# Fitting a nanobody to the mixed surface of a thioredoxin

A surface that mixes oily and polar groups poses an awkward problem for a binder. Covering hydrocarbon releases water and is usually favorable, while covering a charge or an amide can cost more than a new bond repays. This site on thiol reductase thioredoxin from Corynebacterium offered both, with leucines and aromatic rings lying among glutamines, glutamates and lysines.

The target sequence: MSTIDVTKENFDELIQKDGIVFVDAWAEWCGPCKAFAPTFAKASEEHPDVTFAKLDTEAEEELAGKLGVTGIPNIIVFRDGIPLYQQAGNMPPADFESLIGQVKALDMEEVRKQYEKMLAEQGKQGE

The starting nanobody: QVQLQESGGGLVQAGGSLRLSCTTSGRNVLIASMSWFRQAPGEEREFVGAILQFGGRTYYADSVKGRFTISRDNAKNTFYLQMNSLKTEDTAVYYCAAANIPGSVRDPDDYNYWGQGTQVTVSS

Modelled complex:
Amino acid sequence: MSTIDVTKENFDELIQKDGIVFVDAWAEWCGPCKAFAPTFAKASEEHPDVTFAKLDTEAEEELAGKLGVTGIPNIIVFRDGIPLYQQAGNMPPADFESLIGQVKALDMEEVRKQYEKMLAEQGKQGE
Amino acid sequence: QVQLQESGGGLVQAGGSLRLSCTTSGRNVLIASMSWFRQAPGEEREFVGAILQFGGRTYYADSVKGRFTISRDNAKNTFYLQMNSLKTEDTAVYYCAAANIPGSVRDPDDYNYWGQGTQVTVSS
Repeated sequence: MSTIDVTKENFDELIQKDGIVFVDAWAEWCGPCKAFAPTFAKASEEHPDVTFAKLDTEAEEELAGKLGVTGIPNIIVFRDGIPLYQQAGNMPPADFESLIGQVKALDMEEVRKQYEKMLAEQGKQGE
Repeated sequence: QVQLQESGGGLVQAGGSLRLSCTTSGRNVLIASMSWFRQAPGEEREFVGAILQFGGRTYYADSVKGRFTISRDNAKNTFYLQMNSLKTEDTAVYYCAAANIPGSVRDPDDYNYWGQGTQVTVSS
């Protein structure tokens, strides 16, 4: 198992460096979180080029709030500091492996271009 | 590789409600945003509303704000457009669209995948 713990102290360093970071937001009382944990742990061993980080939502309530965690398990993905994915709910192993593969296959030059377009156009519309 | 299937269109009286569904299929395709567009005969395709995968923020065209609501059911790979207080000018073919990377939510050229559309007709 090659997962690391996310805290408010290391979060910015983890997501801002080049590379892929998957975050599993969880809590001890959460049955579906415990059911997903083996899938996440196995992926961390099979994908050593990807950072797999666990966020204990009870220990890190403020950080979980800043990340918009409204349900657990919550799977959050960054690549090169760009937020790509966030979804509440358990995920079957085949689906999780597919998600990892798709994130790895992204053309990050195109992703950065489109993300900058989104940020430049972002405003308070439709709120 | 992503396929989008709209459903729920039909004929409804002005003032009524209708709920459109868009189901995604394909193996766990990374989707950054989902949107609804509509097109009436002889007009350009018009943005209706969108939802971002990251954070879940929603966006709406001014013409539908307060009447339409977008939501998502992740367990069913489905996203919805709840249309309330329908007007005759809401009559159009409604299209579901998806983008696989972050981008402008309102620009139809930024969407990679499109459904075939579902007709909504609002009678007076």

All structures and effects on binding here were computed, and none was measured. Residues are numbered sequentially along each chain, without an antibody numbering scheme. A script chose mutations in the binder, and each mutant was built from and compared with the incumbent, the best design up to that point.

## CDR1 and the target's helical flank

Set against the starting design, the V29Y mutant was indistinguishable in predicted binding. Valine in this CDR1 position had only grazed target Q102. Tyrosine lay against target D95 and S98, hydrogen-bonded to D95 and made a backbone hydrogen bond to Q102. Those bonds may simply have replaced bonds to water, and valine stayed.

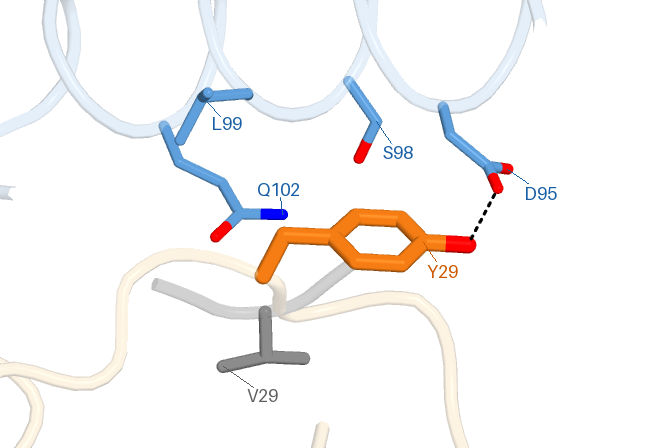
V29Y near target D95, S98, L99 and Q102, with the old side chain gray, the new one orange and target residues blue. These views use one predicted model apiece and draw its polar contacts as dashes; a bond that most other predictions lack is treated as absent in the text.

## Around the CDR3 contact patch

Under Y59E in CDR2 and I101L in CDR3, predicted affinity went down. Glutamate replaced tyrosine's packing against target Q125 with a hydrogen bond. Leucine kept isoleucine's contacts with target E110 and V111 but lost Q114. Either change could have been responsible, and neither was kept.

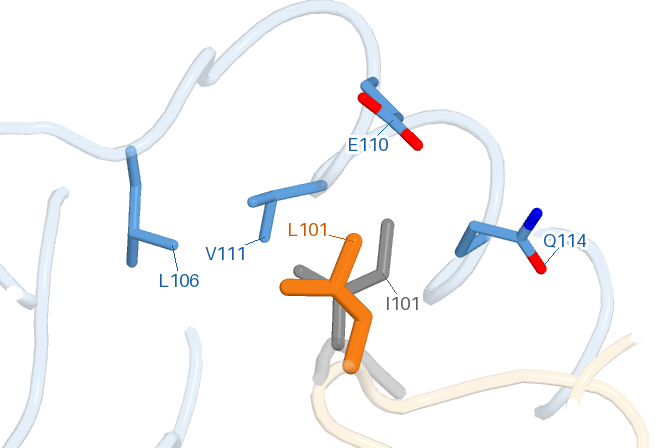
I101L beside target L106, E110, V111 and Q114.

With D110L in CDR3, the binder's affinity was predicted to rise. Aspartate had formed a salt bridge with target K117, whereas leucine rested against target Q114. Binder S104 also gained a backbone hydrogen bond to that glutamine and contact with the lysine. An exposed salt bridge is often worth little in water, so closer seating of the loop plausibly outweighed it. This mutant became the incumbent.

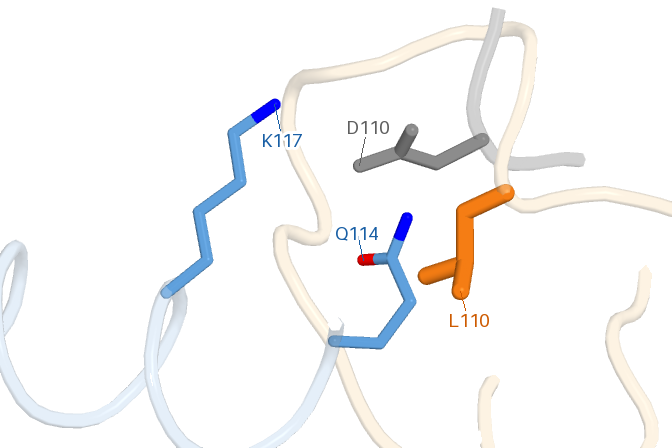
D110L beside target Q114 and K117.

The P102Y mutant was one to drop, with far weaker predicted binding. This CDR3 proline had nestled against target L84 and Y115. Tyrosine kept L84 and reached target P83 and M118, but lost Y115, while binder D107 lost its salt bridge to target K117. The larger residue may have displaced a loop that proline held in shape.

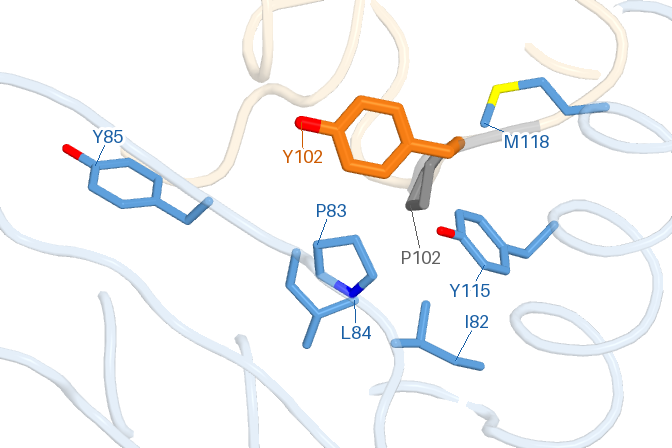
P102Y among target P83, L84, Y115 and M118.

## CDR1, CDR2 and the target's strand

With N28K in CDR1, the modelled interaction was essentially undisturbed. Asparagine had touched and hydrogen-bonded to target D95 and S98, and lysine retained only the backbone bond to target Q102. The lost polar contacts apparently contributed little on balance. The incumbent stayed.

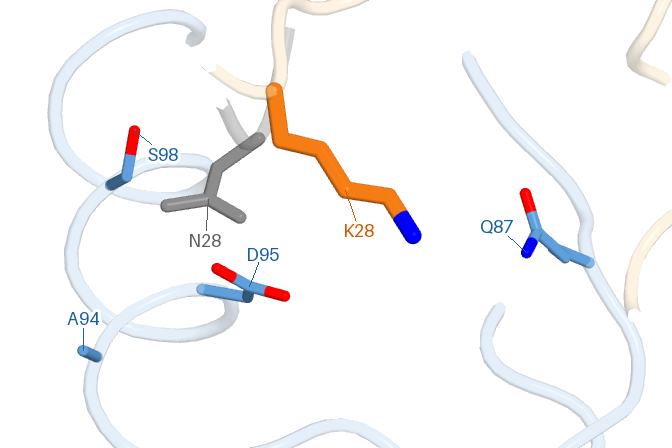
N28K near target Q87, A94, D95 and S98.

Per the model, L52I and Q53M in CDR2 probably enhanced recognition of the target. Both leucine and isoleucine merely brushed target M118. Methionine gave up glutamine's contact with target Y85 and its hydrogen bonds to target Q87 and the Q86 backbone, only skimming Q86.

Elsewhere, binder N28 lost its bond to target D95, but binder L30 reached target V103 and binder F54 reached target L67. The benefit may have come from this added hydrophobic contact, though neither mutation could be credited alone. Both were carried forward.

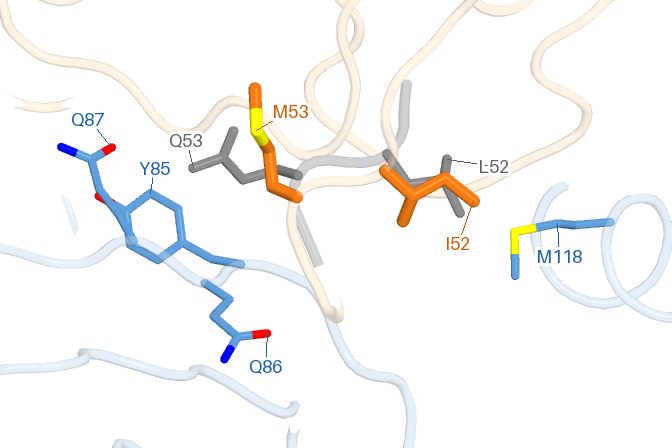
Q53M and L52I with target Y85, Q86, Q87 and M118.

Compared with the incumbent, the mutant combining N28I in CDR1 with G55L and Y59N in CDR2 was superior in predicted binding. Position 28 gave up its contacts with target D95 and Q102, and position 59 its hydrogen bond to target Q122, leaving neither with a lasting partner. Leucine at 55 preserved glycine's backbone bond to target Q86 and added contact with target L67.

Binder R72 also settled against target Q87, and binder P102 against target V111. Pairing two leucines was a plausible source of the gain, but this mutant did not isolate it. All three mutations were kept.

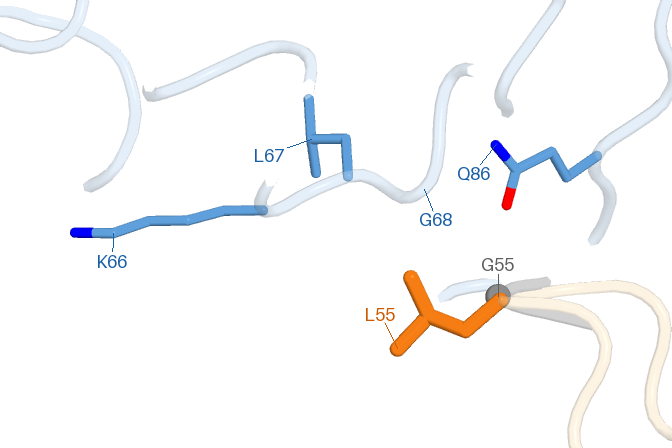
G55L near target K66, L67, G68 and Q86.

## The neighborhood of target L84

Under V29P in CDR1 and P102A in CDR3, computed affinity fell. Position 29 lost its contact with target L99. Alanine only grazed the target where proline had fitted against its L84, V111 and Y115. Contacts elsewhere came and went, but both mutations removed hydrophobic packing, a likely reason for the decline. The pair was discarded.

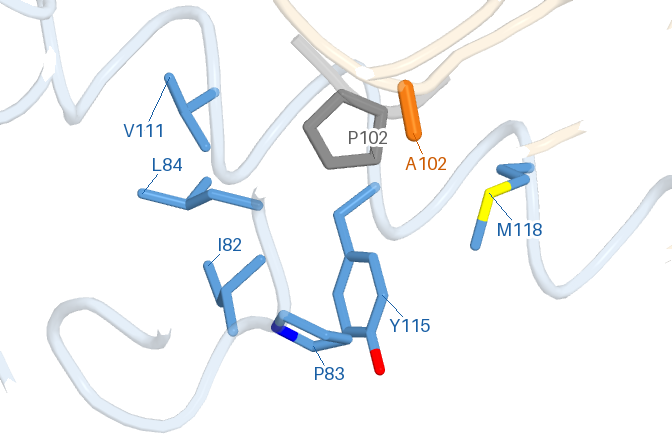
P102A among target L84, V111, Y115 and M118.

With A32T in CDR1, affinity was expected to hold steady. Threonine made fuller contact with target L84 than alanine had, but binder F54 lost target L67 and binder I101 lost target E110. The gain and losses may have cancelled, and alanine remained.

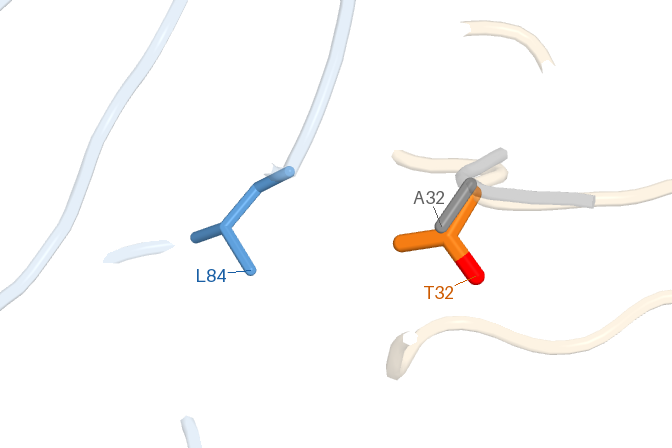
A32T beside target L84.

## Across the loops, from target L67 to the helices

The mutant reverting both L55G and L110D was a drop, predicted to bind worse. Glycine kept the backbone bond to target Q86 but lost target L67. Aspartate traded contact with target Q114 for the old salt bridge to K117, and binder P102 slipped off target V111. This fitted the earlier gains, without showing how much each leucine contributed.

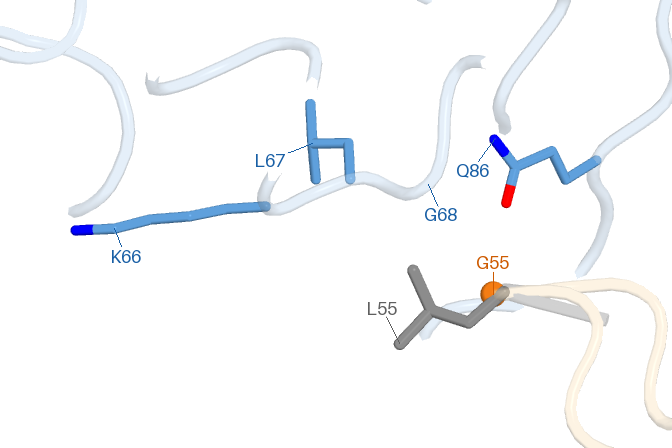
L55G near target K66, L67, G68 and Q86.

With V29I, L30I and L55G together, the modelled interaction was severely undermined. In CDR1, position 29 lost target L99. Position 30 kept target Q102, V103 and L106 but lost Y85 and L99, perhaps because isoleucine branches closer to the backbone than leucine does. Glycine in CDR2 again lost target L67. The damage could not be assigned to any one mutation, and none was kept.

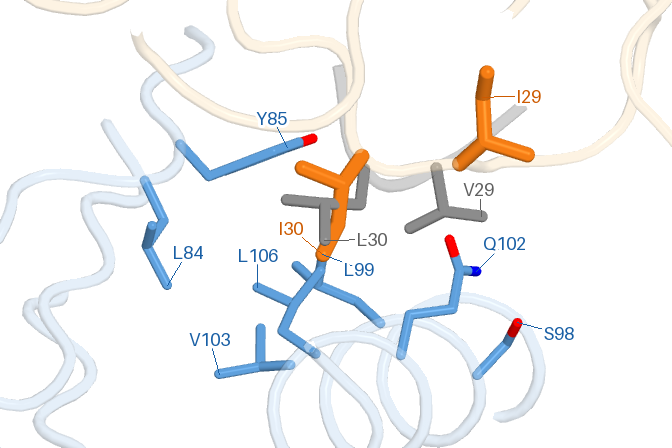
L30I and V29I among target Y85, L99, Q102, V103 and L106.

## The tip of CDR2

Per the model, L55D probably impaired recognition, and by a wide margin. Aspartate lost both leucine's contact with target L67 and the backbone bond to target Q86. Neighboring binder F54 came away from target L67, I76 and F78. A carboxylate is costly to dehydrate beside oily residues, which may have drawn the loop tip outward. Leucine stayed.

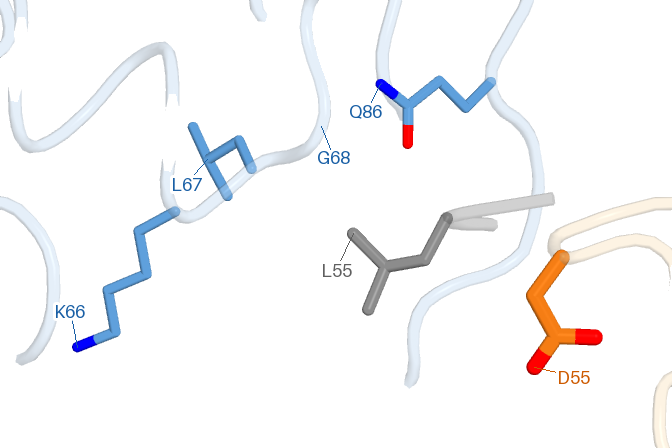
L55D near target K66, L67, G68 and Q86.

Set against the incumbent, the F54A mutant was far inferior in predicted binding. The phenyl ring had lain among target L67, I76, F78, P83 and Q86, while alanine scarcely reached Q86. Binder L55 also lost its packing and backbone bond, and binder R72 its packing against target Q87. The ring appeared both to fill a hydrophobic hollow and to anchor its neighbors, and it was retained.

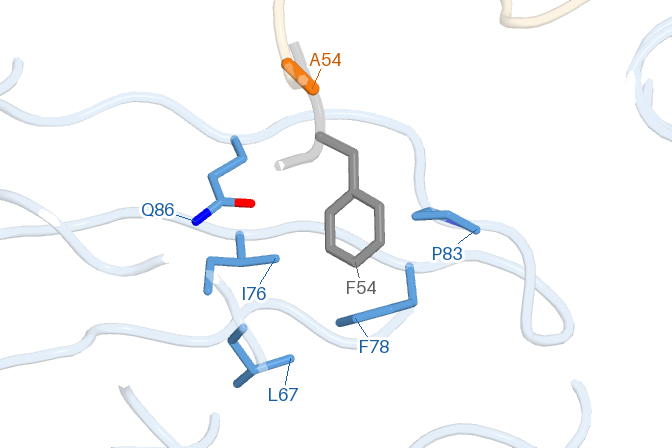
F54A among target L67, I76, F78, P83 and Q86.

Under I52L, F54I and L55G, predicted affinity went down. Position 52 remained peripheral. Isoleucine at 54 lay along target P83, L84 and Y85, missing the ring's contacts with L67, I76, F78 and Q86, and glycine at 55 had no stable partner. Hydrophobicity alone seemed a poor substitute for the ring's shape, although the accompanying mutations clouded that reading. The incumbent stood.

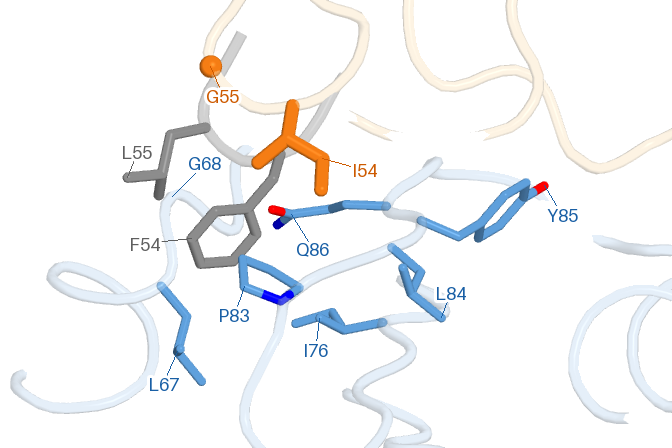
F54I and L55G with target L67, I76, P83, L84, Y85 and Q86.

## CDR1 beside target Y85

The I31N mutant was a drop, with far worse predicted binding. Isoleucine had only brushed target L84 and Y85, and asparagine still brushed Y85, so direct contacts did not explain the size of the loss. Binder R27 gained contact with target D95, but binder L30 lost its backbone bond to target Q102 and binder R72 its packing against target Q87. Isoleucine may have supported the loop's shape.

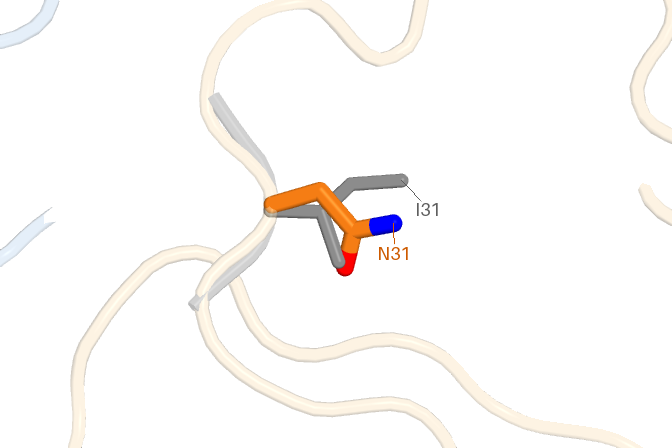
I31N, with no target residue close enough to be drawn.

## What this target wants from a binder

The best design carried N28I, L52I, Q53M, G55L, Y59N and D110L. It was predicted to bind far better than the starting nanobody, and its interface was modelled with confidence.

Its sequence: QVQLQESGGGLVQAGGSLRLSCTTSGRIVLIASMSWFRQAPGEEREFVGAIIMFLGRTNYADSVKGRFTISRDNAKNTFYLQMNSLKTEDTAVYYCAAANIPGSVRDPDLYNYWGQGTQVTVSS

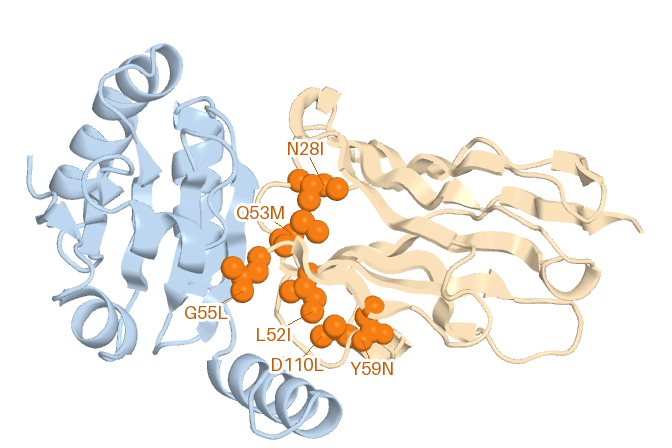
The final complex, with the target pale blue, the binder pale orange and side chains that differ from the start as orange spheres.

The predictions favored well-fitted hydrophobic side chains in all three binder loops. In CDR2, they favored aromatic F54 against target L67, I76, F78 and P83, with L55 covering L67 and bonding through the backbone to target Q86. In CDR1, they favored nonpolar I31 beside L30, which lay against target Y85, L99, V103 and L106, although L30 was never changed alone. In CDR3, they favored compact P102 against target L84, V111 and Y115, with I101 and L110 meeting target Q114.

Hydrogen bonds from binder R72 to target Q87 and from binder S104 to target E121 completed the interface, while adding or removing bonds around target D95 made little predicted difference. The predictions argued against aspartate at binder positions 55 and 110, a small residue at 54, bulky tyrosine at 102 and polar asparagine at 31.